# Notes on a Two-Helix Binder for Pseudoazurin

Target, pseudoazurin (possibly one domain of it): MYKLVSAMTLALFSLSVSAAEHQVKMVNNGKDGMMSFEPTFLKAEKGDTVKFIKTDAAHNSASVLVPAGAKEWKGKMDEEIVVSLTQDGVYVYVCDPHKTMGMAGVIQVGKPTNLDAAKAEADKLSKSFVMNKDRLTKALAQVK

Starting binder, a 64-residue minibinder and the first baseline: SKELEEKIEKLREQFREMQRARRKKMRSPEGLSEEEEEMFREMYRMFRREFRKLLRKRREEEEQ

The two are predicted to dock like this:
């Protein structure tokens, strides 16, 4: 006579950290001045997402530098593109039509593994800016 | 409000920055290209529109 298989159901409590969904507004005139991403500097963690919000018309978000292994992105004009942050490091991006106006931003994901490369790219980009020339330098100064 | 006045002043400072940048390019040996002229015209229109928005908001606050 087969008696009793005790099925022990173990409730595994895992401490899970939920991925955050960040928003970055694309604005004509924000706290960081004309032609800005708001916030200009975003601190995030691996696994988070960023949604670019069409607060004002005629902007996009396009990556210029991403950490090794991360995917580059290029949103269409007025697209509220969602970007997955899959790699630690520093991400530098622009609004394509307003790049020379200094419409650019920085995302730090976890450890800033490529900070020197990001600073070099920011210096290169800033040379082409006609306004907001110190925006990227100030944003990168917040990287820790 | 204080925040609104600070926005207006920052916009004025950026407008002056844009005007200085244009003058510098215009005085260079290369001058302004057609593309650069179009860029500065767009910037000027955008500044004018943003000024109008902020000054309207200031007037509305004064009527409260």
């Amino acid at each position: 006579m087969y008696k009793l298989v005790s099925a022990m159901t173990l409730a595994l409590f895992s401490l899970s950290v939920s991925a955050a969904e960040h928003q970055v507004k694309m604005v004509n005139n924000g706290k960081d001045g004309m032609m800005s991403f708001e916030p200009t500097f975003l601190k995030a963690e691996k696994g988070d997402t960023v949604k670019f919000i069409k607060t004002d018309a005629a902007h996009n978000s396009a990556s210029v530098l991403v950490p090794a292994g991360a995917k580059e992105w290029k949103g269409k004009m007025d697209e509220e593109i969602v970007v997955s942050l899959t790699q630690d490091g520093v991400y530098v991006y622009v609004c394509d039509p307003h790049k020379t106006m200094g419409m650019a931003g920085v995302i730090q994901v976890g450890k800033p593994t490529n900070l020197d490369a990001a600073k070099a790219e920011a210096d290169k980009l800033s040379k082409s800016f006609v306004m907001n020339k110190d925006r990227l330098t100030k944003a990168l100064a917040q990287v820790k | 409000s204080k925040e609104l006045e600070e926005k207006i002043e920052k916009l004025r400072e950026q407008f002056r920055e844009m005007q200085r940048a244009r003058r510098k390019k215009m005085r260079s040996p290369e001058g302004l290209s057609e593309e650069e002229e179009e860029m500065f015209r767009e910037m000027y229109r955008m500044f004018r529109r943003e000024f109008r928005k902020l000054l309207r908001k200031r007037r509305e606050e004064e009527e409260q």

All structures here are computed, not measured, and each change in binding reflects how a structure prediction model scores the interface of that variant.

## Q14Y

This variant swaps Gln14, in the binder's first helix, for tyrosine. The predicted effect is negative, and the baseline stays as it is. In the baseline, Gln14 lies against target residues Gly33, Met34 and Met131, and its side chain hydrogen-bonds to the backbone of Met34 and to Asn132. Tyr14 keeps the contact with both methionines but loses both hydrogen bonds and the touch on Gly33. A likely reason is that the aromatic ring supplies bulk where the amide had supplied polar pairing.

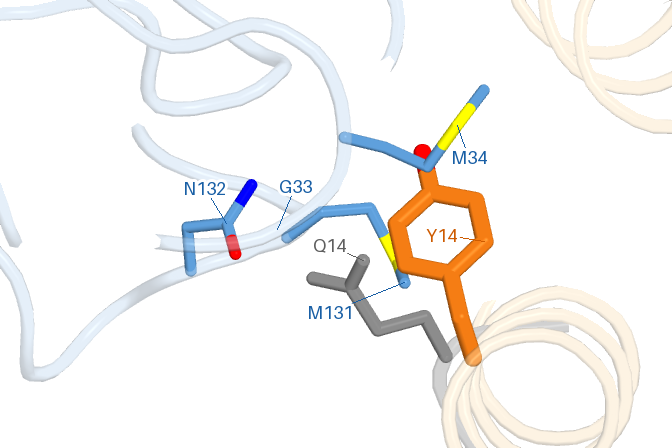
Close-up of Q14Y, with the old side chain in gray, the new one in orange and target residues Gly33, Met34, Met131 and Asn132 in blue. Throughout, dashed lines are the polar contacts of just the one model drawn; only those that persist from model to model count as bonds in the text.

## E17D

Here Glu17, one turn further along the binder's first helix, becomes aspartate. The swap is predicted to diminish binding, so the baseline is kept. Glu17 rests on the target's Met131 and hydrogen-bonds to the backbone of Asn132. Asp17 holds no lasting contact with the target. The charge is the same and only the length differs, which suggests that the shorter acid cannot reach. Binder residues Gln14 and Ala21 also lose contacts nearby, with Met131 and Val130 respectively.

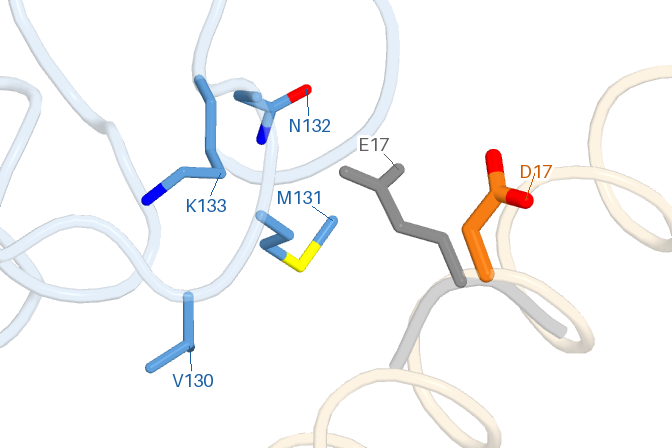
Close-up of E17D, with target residues Val130, Met131, Asn132 and Lys133.

## L11A

Leu11, also in helix 1, is cut back to alanine. Predicted binding drops, and the baseline does not change. Leu11 sits against the target's Met34, a greasy partner for a greasy side chain; Ala11 makes only marginal contact with it. The simplest inference is lost hydrophobic contact. Some new contacts appear elsewhere, including one from the binder's Lys7 to Gly30 of the target, but they do not make up the difference in the prediction.

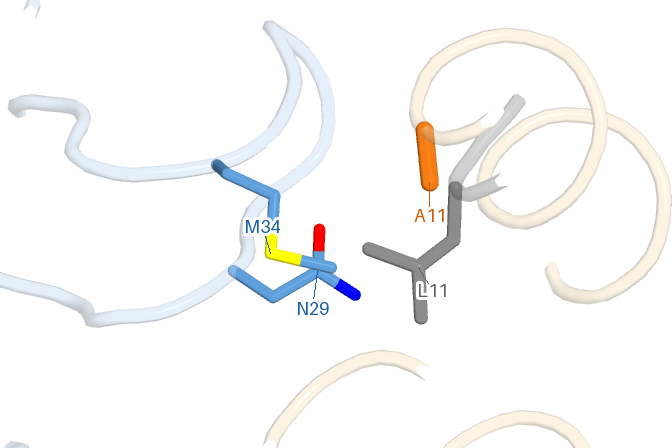
Close-up of L11A, with target residues Asn29 and Met34.

## E17R

Position 17 again, this time with the charge reversed: glutamate becomes arginine. The predicted effect is negative, and the baseline carries on unchanged. Arg17 grazes Met131 and no longer hydrogen-bonds to the backbone of Asn132. The binder's Gln14 also loses its contacts with Met34 and Met131 and its hydrogen bond to Asn132. Arginine is long enough to reach, so length alone is not sufficient here; the acidic group itself probably matters.

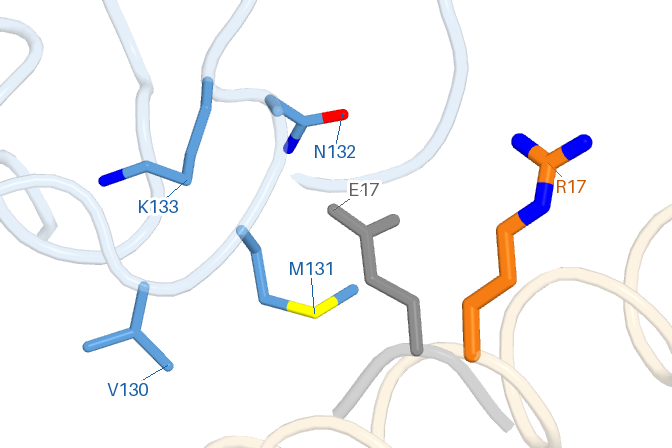
Close-up of E17R, with target residues Val130, Met131, Asn132 and Lys133.

## K10Q and M18F

Two helix 1 swaps arrive together: Lys10 becomes glutamine and Met18 becomes phenylalanine. The pair is predicted to boost binding, and this variant becomes the new baseline. Lys10 had rested on the target's Gly33; Gln10 instead hydrogen-bonds to the backbone of Lys31. Met18 had no lasting contact, whereas Phe18 lies against Met131. In helix 2, the binder's Glu50 gains a hydrogen bond to Asn28. Removing a positive charge near Lys31 and adding an aromatic surface beside a methionine are both plausible reasons, but the variant cannot divide the credit between them.

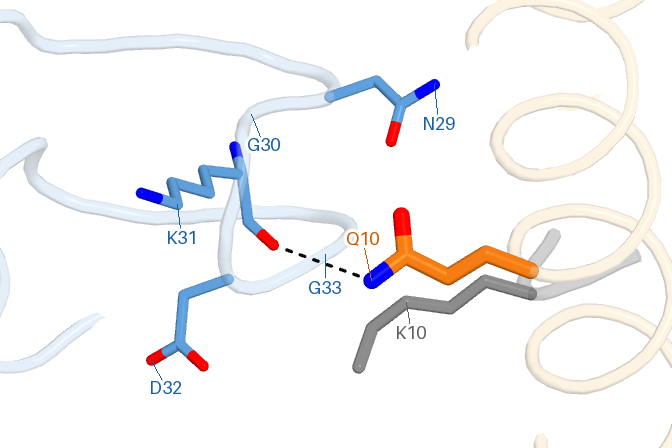
Close-up of K10Q, with target residues Asn29, Gly30, Lys31, Asp32 and Gly33.

## E17V and L54F

This variant swaps Glu17 for valine and, near the end of helix 2, Leu54 for phenylalanine. The predicted effect is strongly negative, and the baseline is retained. Before the change, Glu17 hydrogen-bonds to the backbone of the target's Asn132, while Leu54 only brushes Asn29. Afterwards, the model does not place the binder with confidence, so no new contacts can be read. Valine cannot make the side-chain hydrogen bond that glutamate makes, which may contribute, but the two swaps are not separated.

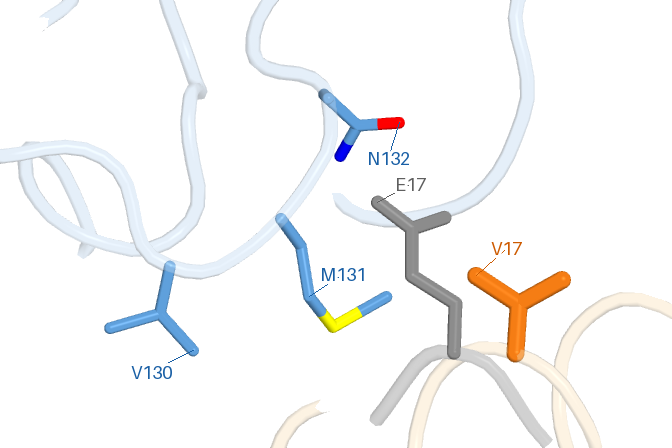
Close-up of E17V, with target residues Val130, Met131 and Asn132.

## M26A

Met26, towards the end of helix 1, becomes alanine. Predicted binding is essentially unchanged, and the baseline stays. Neither the methionine nor the alanine has a lasting contact with the target, which fits the flat result. A large hydrophobic side chain contributes to an interface only where it has something to touch.

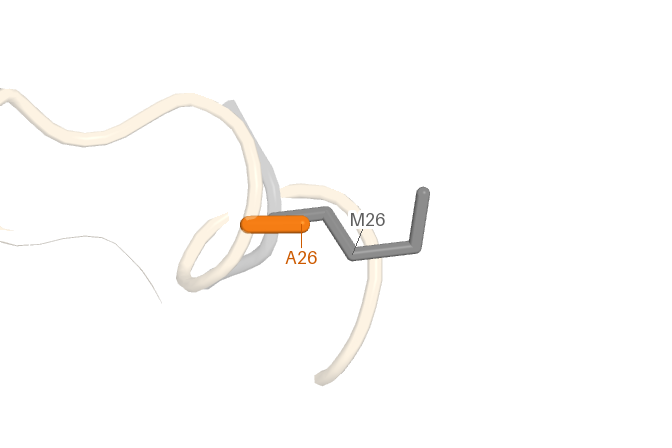
Close-up of M26A, where no target residue is close enough to be drawn.

## L11E

Leu11 returns, now swapped for glutamate. This is predicted to diminish binding by a large margin, and the baseline is not replaced. Glu11 still touches the target's Met34 and even gains a hydrogen bond to Asn29. Meanwhile the binder's Glu42 loses its hydrogen bond to His98. The new polar contact evidently does not pay for the swap in the prediction, perhaps because a charged group is a poor match for the methionine that leucine had covered.

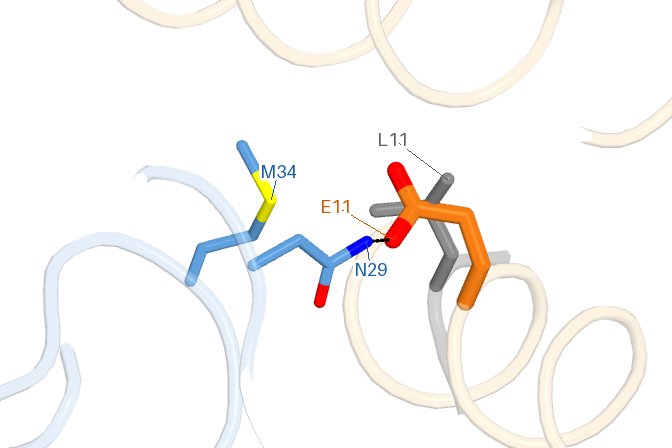
Close-up of L11E, with target residues Asn29 and Met34.

## F18K

Phe18, part of the current baseline, is swapped for lysine. The predicted effect is negative, and large; the baseline holds. Phe18 rests on the target's Met131. With lysine, the model finds no placement it trusts, so the new contacts remain unknown. A charged side chain is a poor substitute for an aromatic one against methionine, which is a reasonable inference for the loss. The result says that lysine does not suit this site, though not how much phenylalanine had improved on the original methionine.

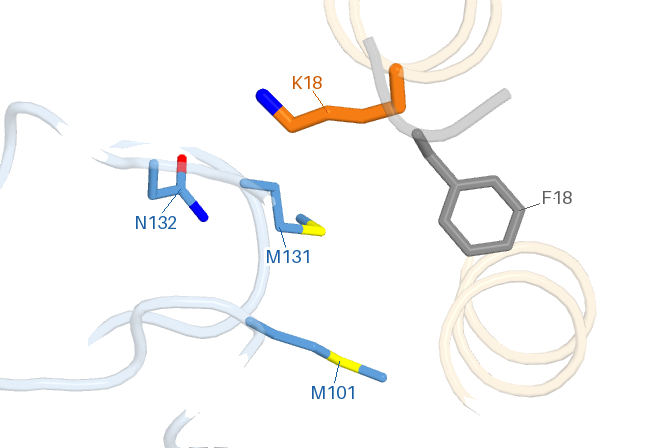
Close-up of F18K, with target residues Met101, Met131 and Asn132.

## Q14N

Gln14 becomes asparagine, which keeps the amide and shortens the side chain. Predicted binding falls sharply, and the baseline remains. Asn14 still touches the target's Gly33, and it forms hydrogen bonds to Asn29 and to the backbone of Gly30. It gives up Met34, Met131 and the hydrogen bond to Asn132. The binder's Glu17 also loses its hydrogen bond to the backbone of Asn132. Since the chemistry is nearly the same, the shorter reach is the likely problem.

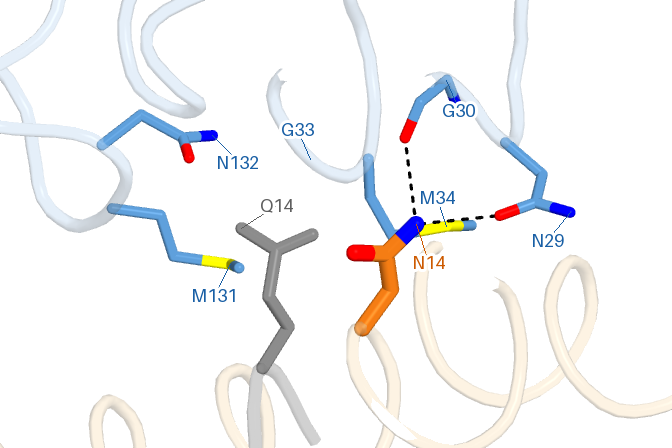
Close-up of Q14N, with target residues Asn29, Gly30, Gly33, Met34, Met131 and Asn132.

## E50R

In helix 2, Glu50 is swapped for arginine. The variant is predicted to bind far less well, and the baseline is kept. Glu50 touches the target's Asn28, Asn29 and Met34 and hydrogen-bonds to Asn28, yet it also sits near Asp56, which carries the same negative charge. On charge alone, arginine might look attractive here. The prediction disagrees, and with no confident placement for the variant, the contacts do not show why.

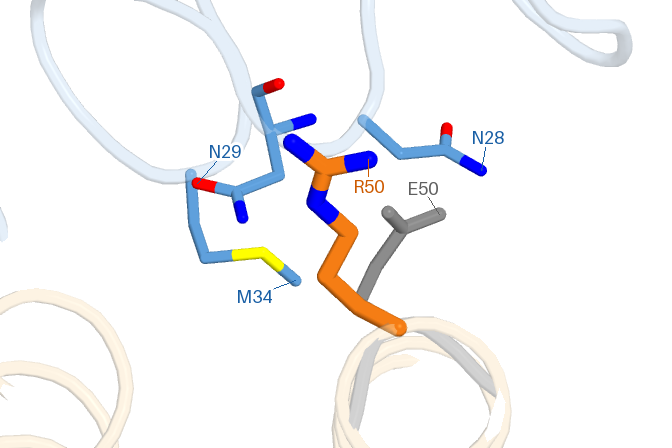
Close-up of E50R, with the variant laid onto the earlier design's pose and target residues Asn28, Asn29 and Met34.

## M46T

Met46, in the middle of helix 2, is swapped for threonine. This is predicted to boost binding, and the variant becomes the new baseline. Met46 touches only Met35 of the target. Thr46, although smaller, lies against Asn28, Met34 and Met35. Threonine has both a methyl and a hydroxyl group, so it plausibly suits a patch that mixes a polar asparagine with two methionines.

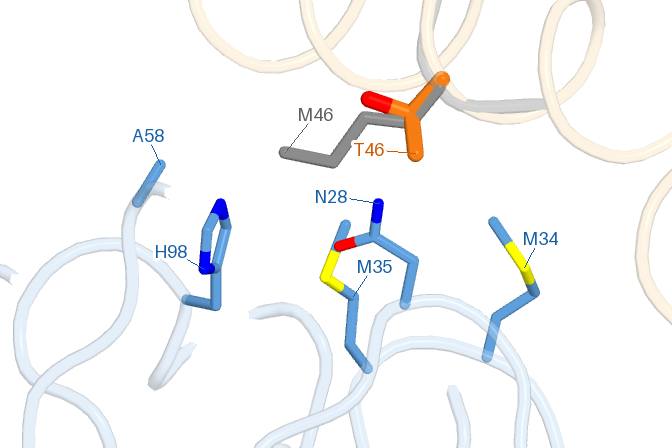
Close-up of M46T, with target residues Asn28, Met34, Met35, Ala58 and His98.

## M39L

Met39, near the start of helix 2, becomes leucine. The predicted effect is positive, and the baseline now carries Leu39. Both side chains rest on the target's Met101, so the swap exchanges one hydrophobic group for another of similar size. The only other listed change is a loss: Glu50 of the binder no longer hydrogen-bonds to Asn28. The contacts therefore do not explain the gain.

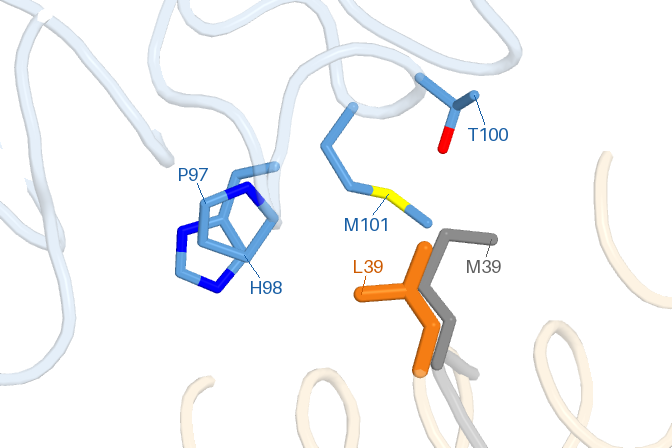
Close-up of M39L, with target residues Pro97, His98, Thr100 and Met101.

## R22V

Arg22, in helix 1, is swapped for valine. The model sees practically no difference in binding, and the baseline is unchanged. Neither side chain keeps a contact with the target. The binder's Phe18 picks up a contact with Met101, but this brings no clear predicted benefit. Changing both charge and size at a position away from the interface matters little here.

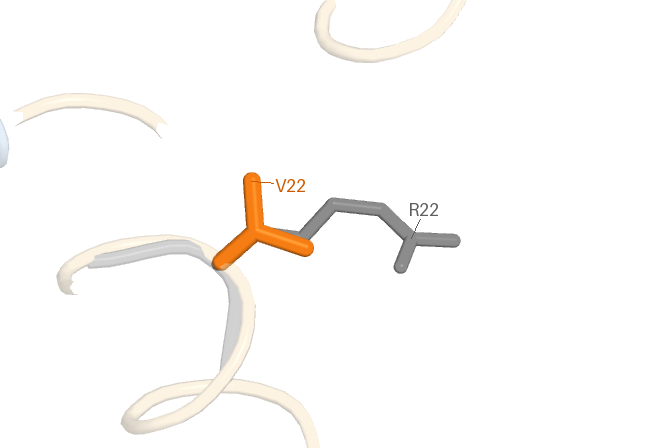
Close-up of R22V, where no target residue is close enough to be drawn.

## Q19L and A21G

Two helix 1 swaps are tested together: Gln19 becomes leucine and Ala21 becomes glycine. Predicted binding stays about level, so the baseline is not updated. Position 19 has no lasting target contact before or after. Ala21 touches the target's Val130, and Gly21, lacking a side chain, hardly does. The binder's Phe40 gains a contact with Val130, which may compensate. Because the swaps come as a pair, small opposing effects could be hidden.

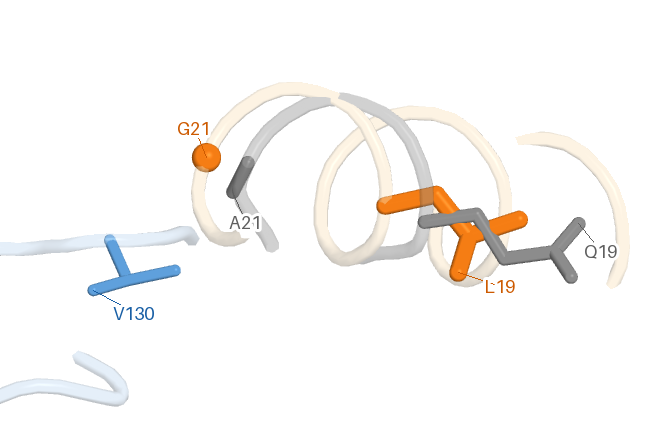
Close-up of A21G and Q19L, with target residue Val130.

## E17R and F18I

This variant combines E17R with a swap of Phe18 for isoleucine. Its predicted effect is strongly negative, and the baseline stays put. Arg17 again gives up the hydrogen bond to the backbone of the target's Asn132 and only skims Met131. Ile18 touches both Met34 and Met131, so hydrophobic contact at position 18 survives. The binder's Gln14 loses Met131 and its hydrogen bond to Asn132. E17R alone was also unfavorable on an earlier baseline, but the share owed to isoleucine is unknown.

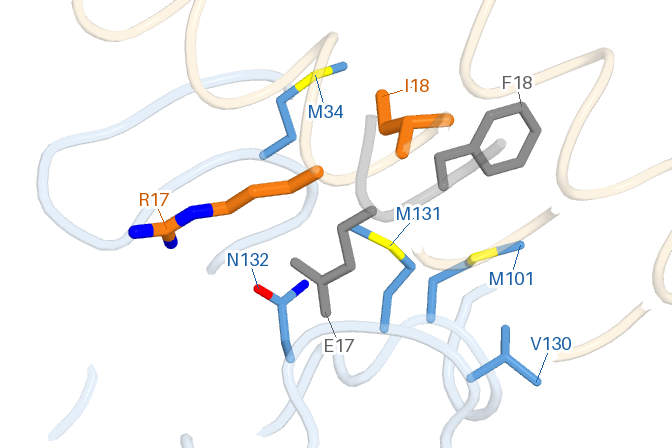
Close-up of F18I and E17R, with target residues Met34, Met101, Val130, Met131 and Asn132.

## E63A

Glu63, at the far end of helix 2, becomes alanine. Predicted binding barely moves, and the baseline is kept. Neither residue has a lasting contact with the target, so removing this charge costs nothing visible at the interface.

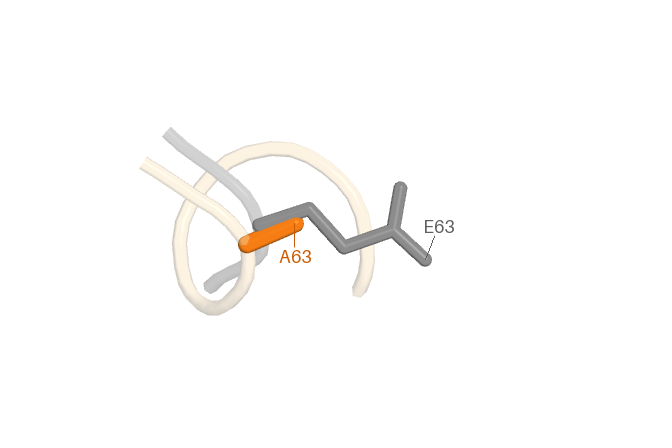
Close-up of E63A, where no target residue is close enough to be drawn.

## T46Y

Thr46, from the current baseline, is swapped for tyrosine. Binding is predicted to diminish greatly, and the baseline keeps its threonine. Thr46 lies against the target's Asn28, Met34 and Met35. Tyrosine also has a hydroxyl group, but it is much larger, and the model offers no confident placement for it. Excess bulk is the likely difficulty, though without a reliable pose this remains a guess.

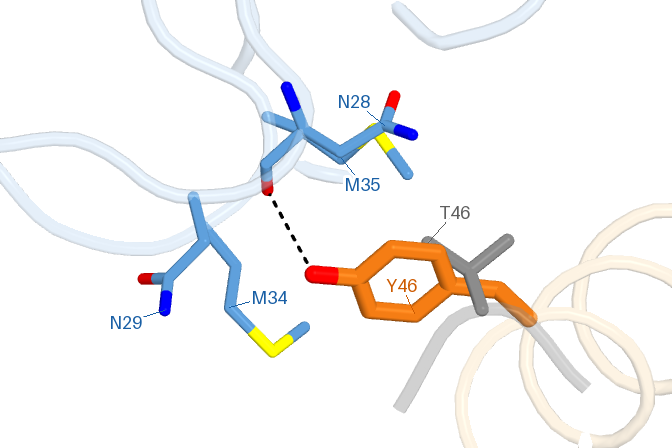
Close-up of T46Y, with target residues Asn28, Asn29, Met34 and Met35.

## E37R

Glu37, at the start of helix 2, is swapped for arginine. Predicted binding is about the same, and the baseline stands. The position has no lasting target contact with either side chain, so even a full charge reversal passes almost unnoticed.

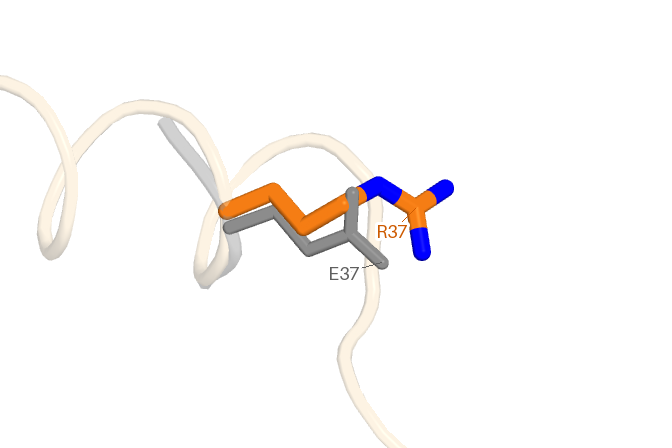
Close-up of E37R, where no target residue is close enough to be drawn.

## The best design overall

The best design is the last baseline, which carries K10Q, M18F, M46T and M39L. Its predicted binding is far better than that of the starting binder, and its interface is modelled with confidence.

Final binder: SKELEEKIEQLREQFREFQRARRKKMRSPEGLSEEEEELFREMYRTFRREFRKLLRKRREEEEQ

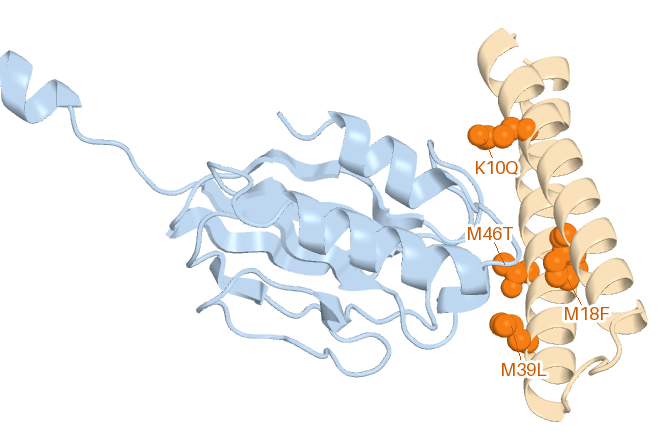
The whole final complex, with the target in pale blue, the binder in pale orange and the side chains that differ from the start as orange spheres.

## What this target wants from a binder

The predictions favor a binder that covers a methionine-rich surface while meeting the polar groups between the methionines. In helix 1, position 11 favors a sizeable hydrophobic side chain against Met34: alanine is too small, and glutamate fares worse still. Position 14 favors glutamine, which combines reach with hydrogen bonding; asparagine and tyrosine each lose part of that. Position 17 favors glutamate, long and acidic, to pair with the backbone of Asn132. Aspartate and arginine both weaken the prediction, and the valine variant does too, though it carried a second swap.

Position 18 appears to favor phenylalanine beside Met131. Lysine is clearly disfavored, while the evidence on methionine and isoleucine comes only from paired swaps. Glutamine at position 10 is likewise supported only as part of a pair.

In helix 2, position 46 favors a small side chain with some polar character, and tyrosine is best avoided. Position 39 favors leucine over methionine against Met101, for reasons the contacts leave open. Position 50 favors glutamate over arginine, despite the nearby Asp56. Met43 and Phe47 of the binder also touch target methionines, and Glu42 hydrogen-bonds to His98, but no swap tests them.

Two broader habits follow. First, count what a swap gives up as well as what it gains: L11E and Q14N both form new hydrogen bonds and still lose heavily in the prediction. Second, expect little change from positions that do not touch the target, such as 22, 26, 37 and 63, where the single swaps tried leave predicted binding about level.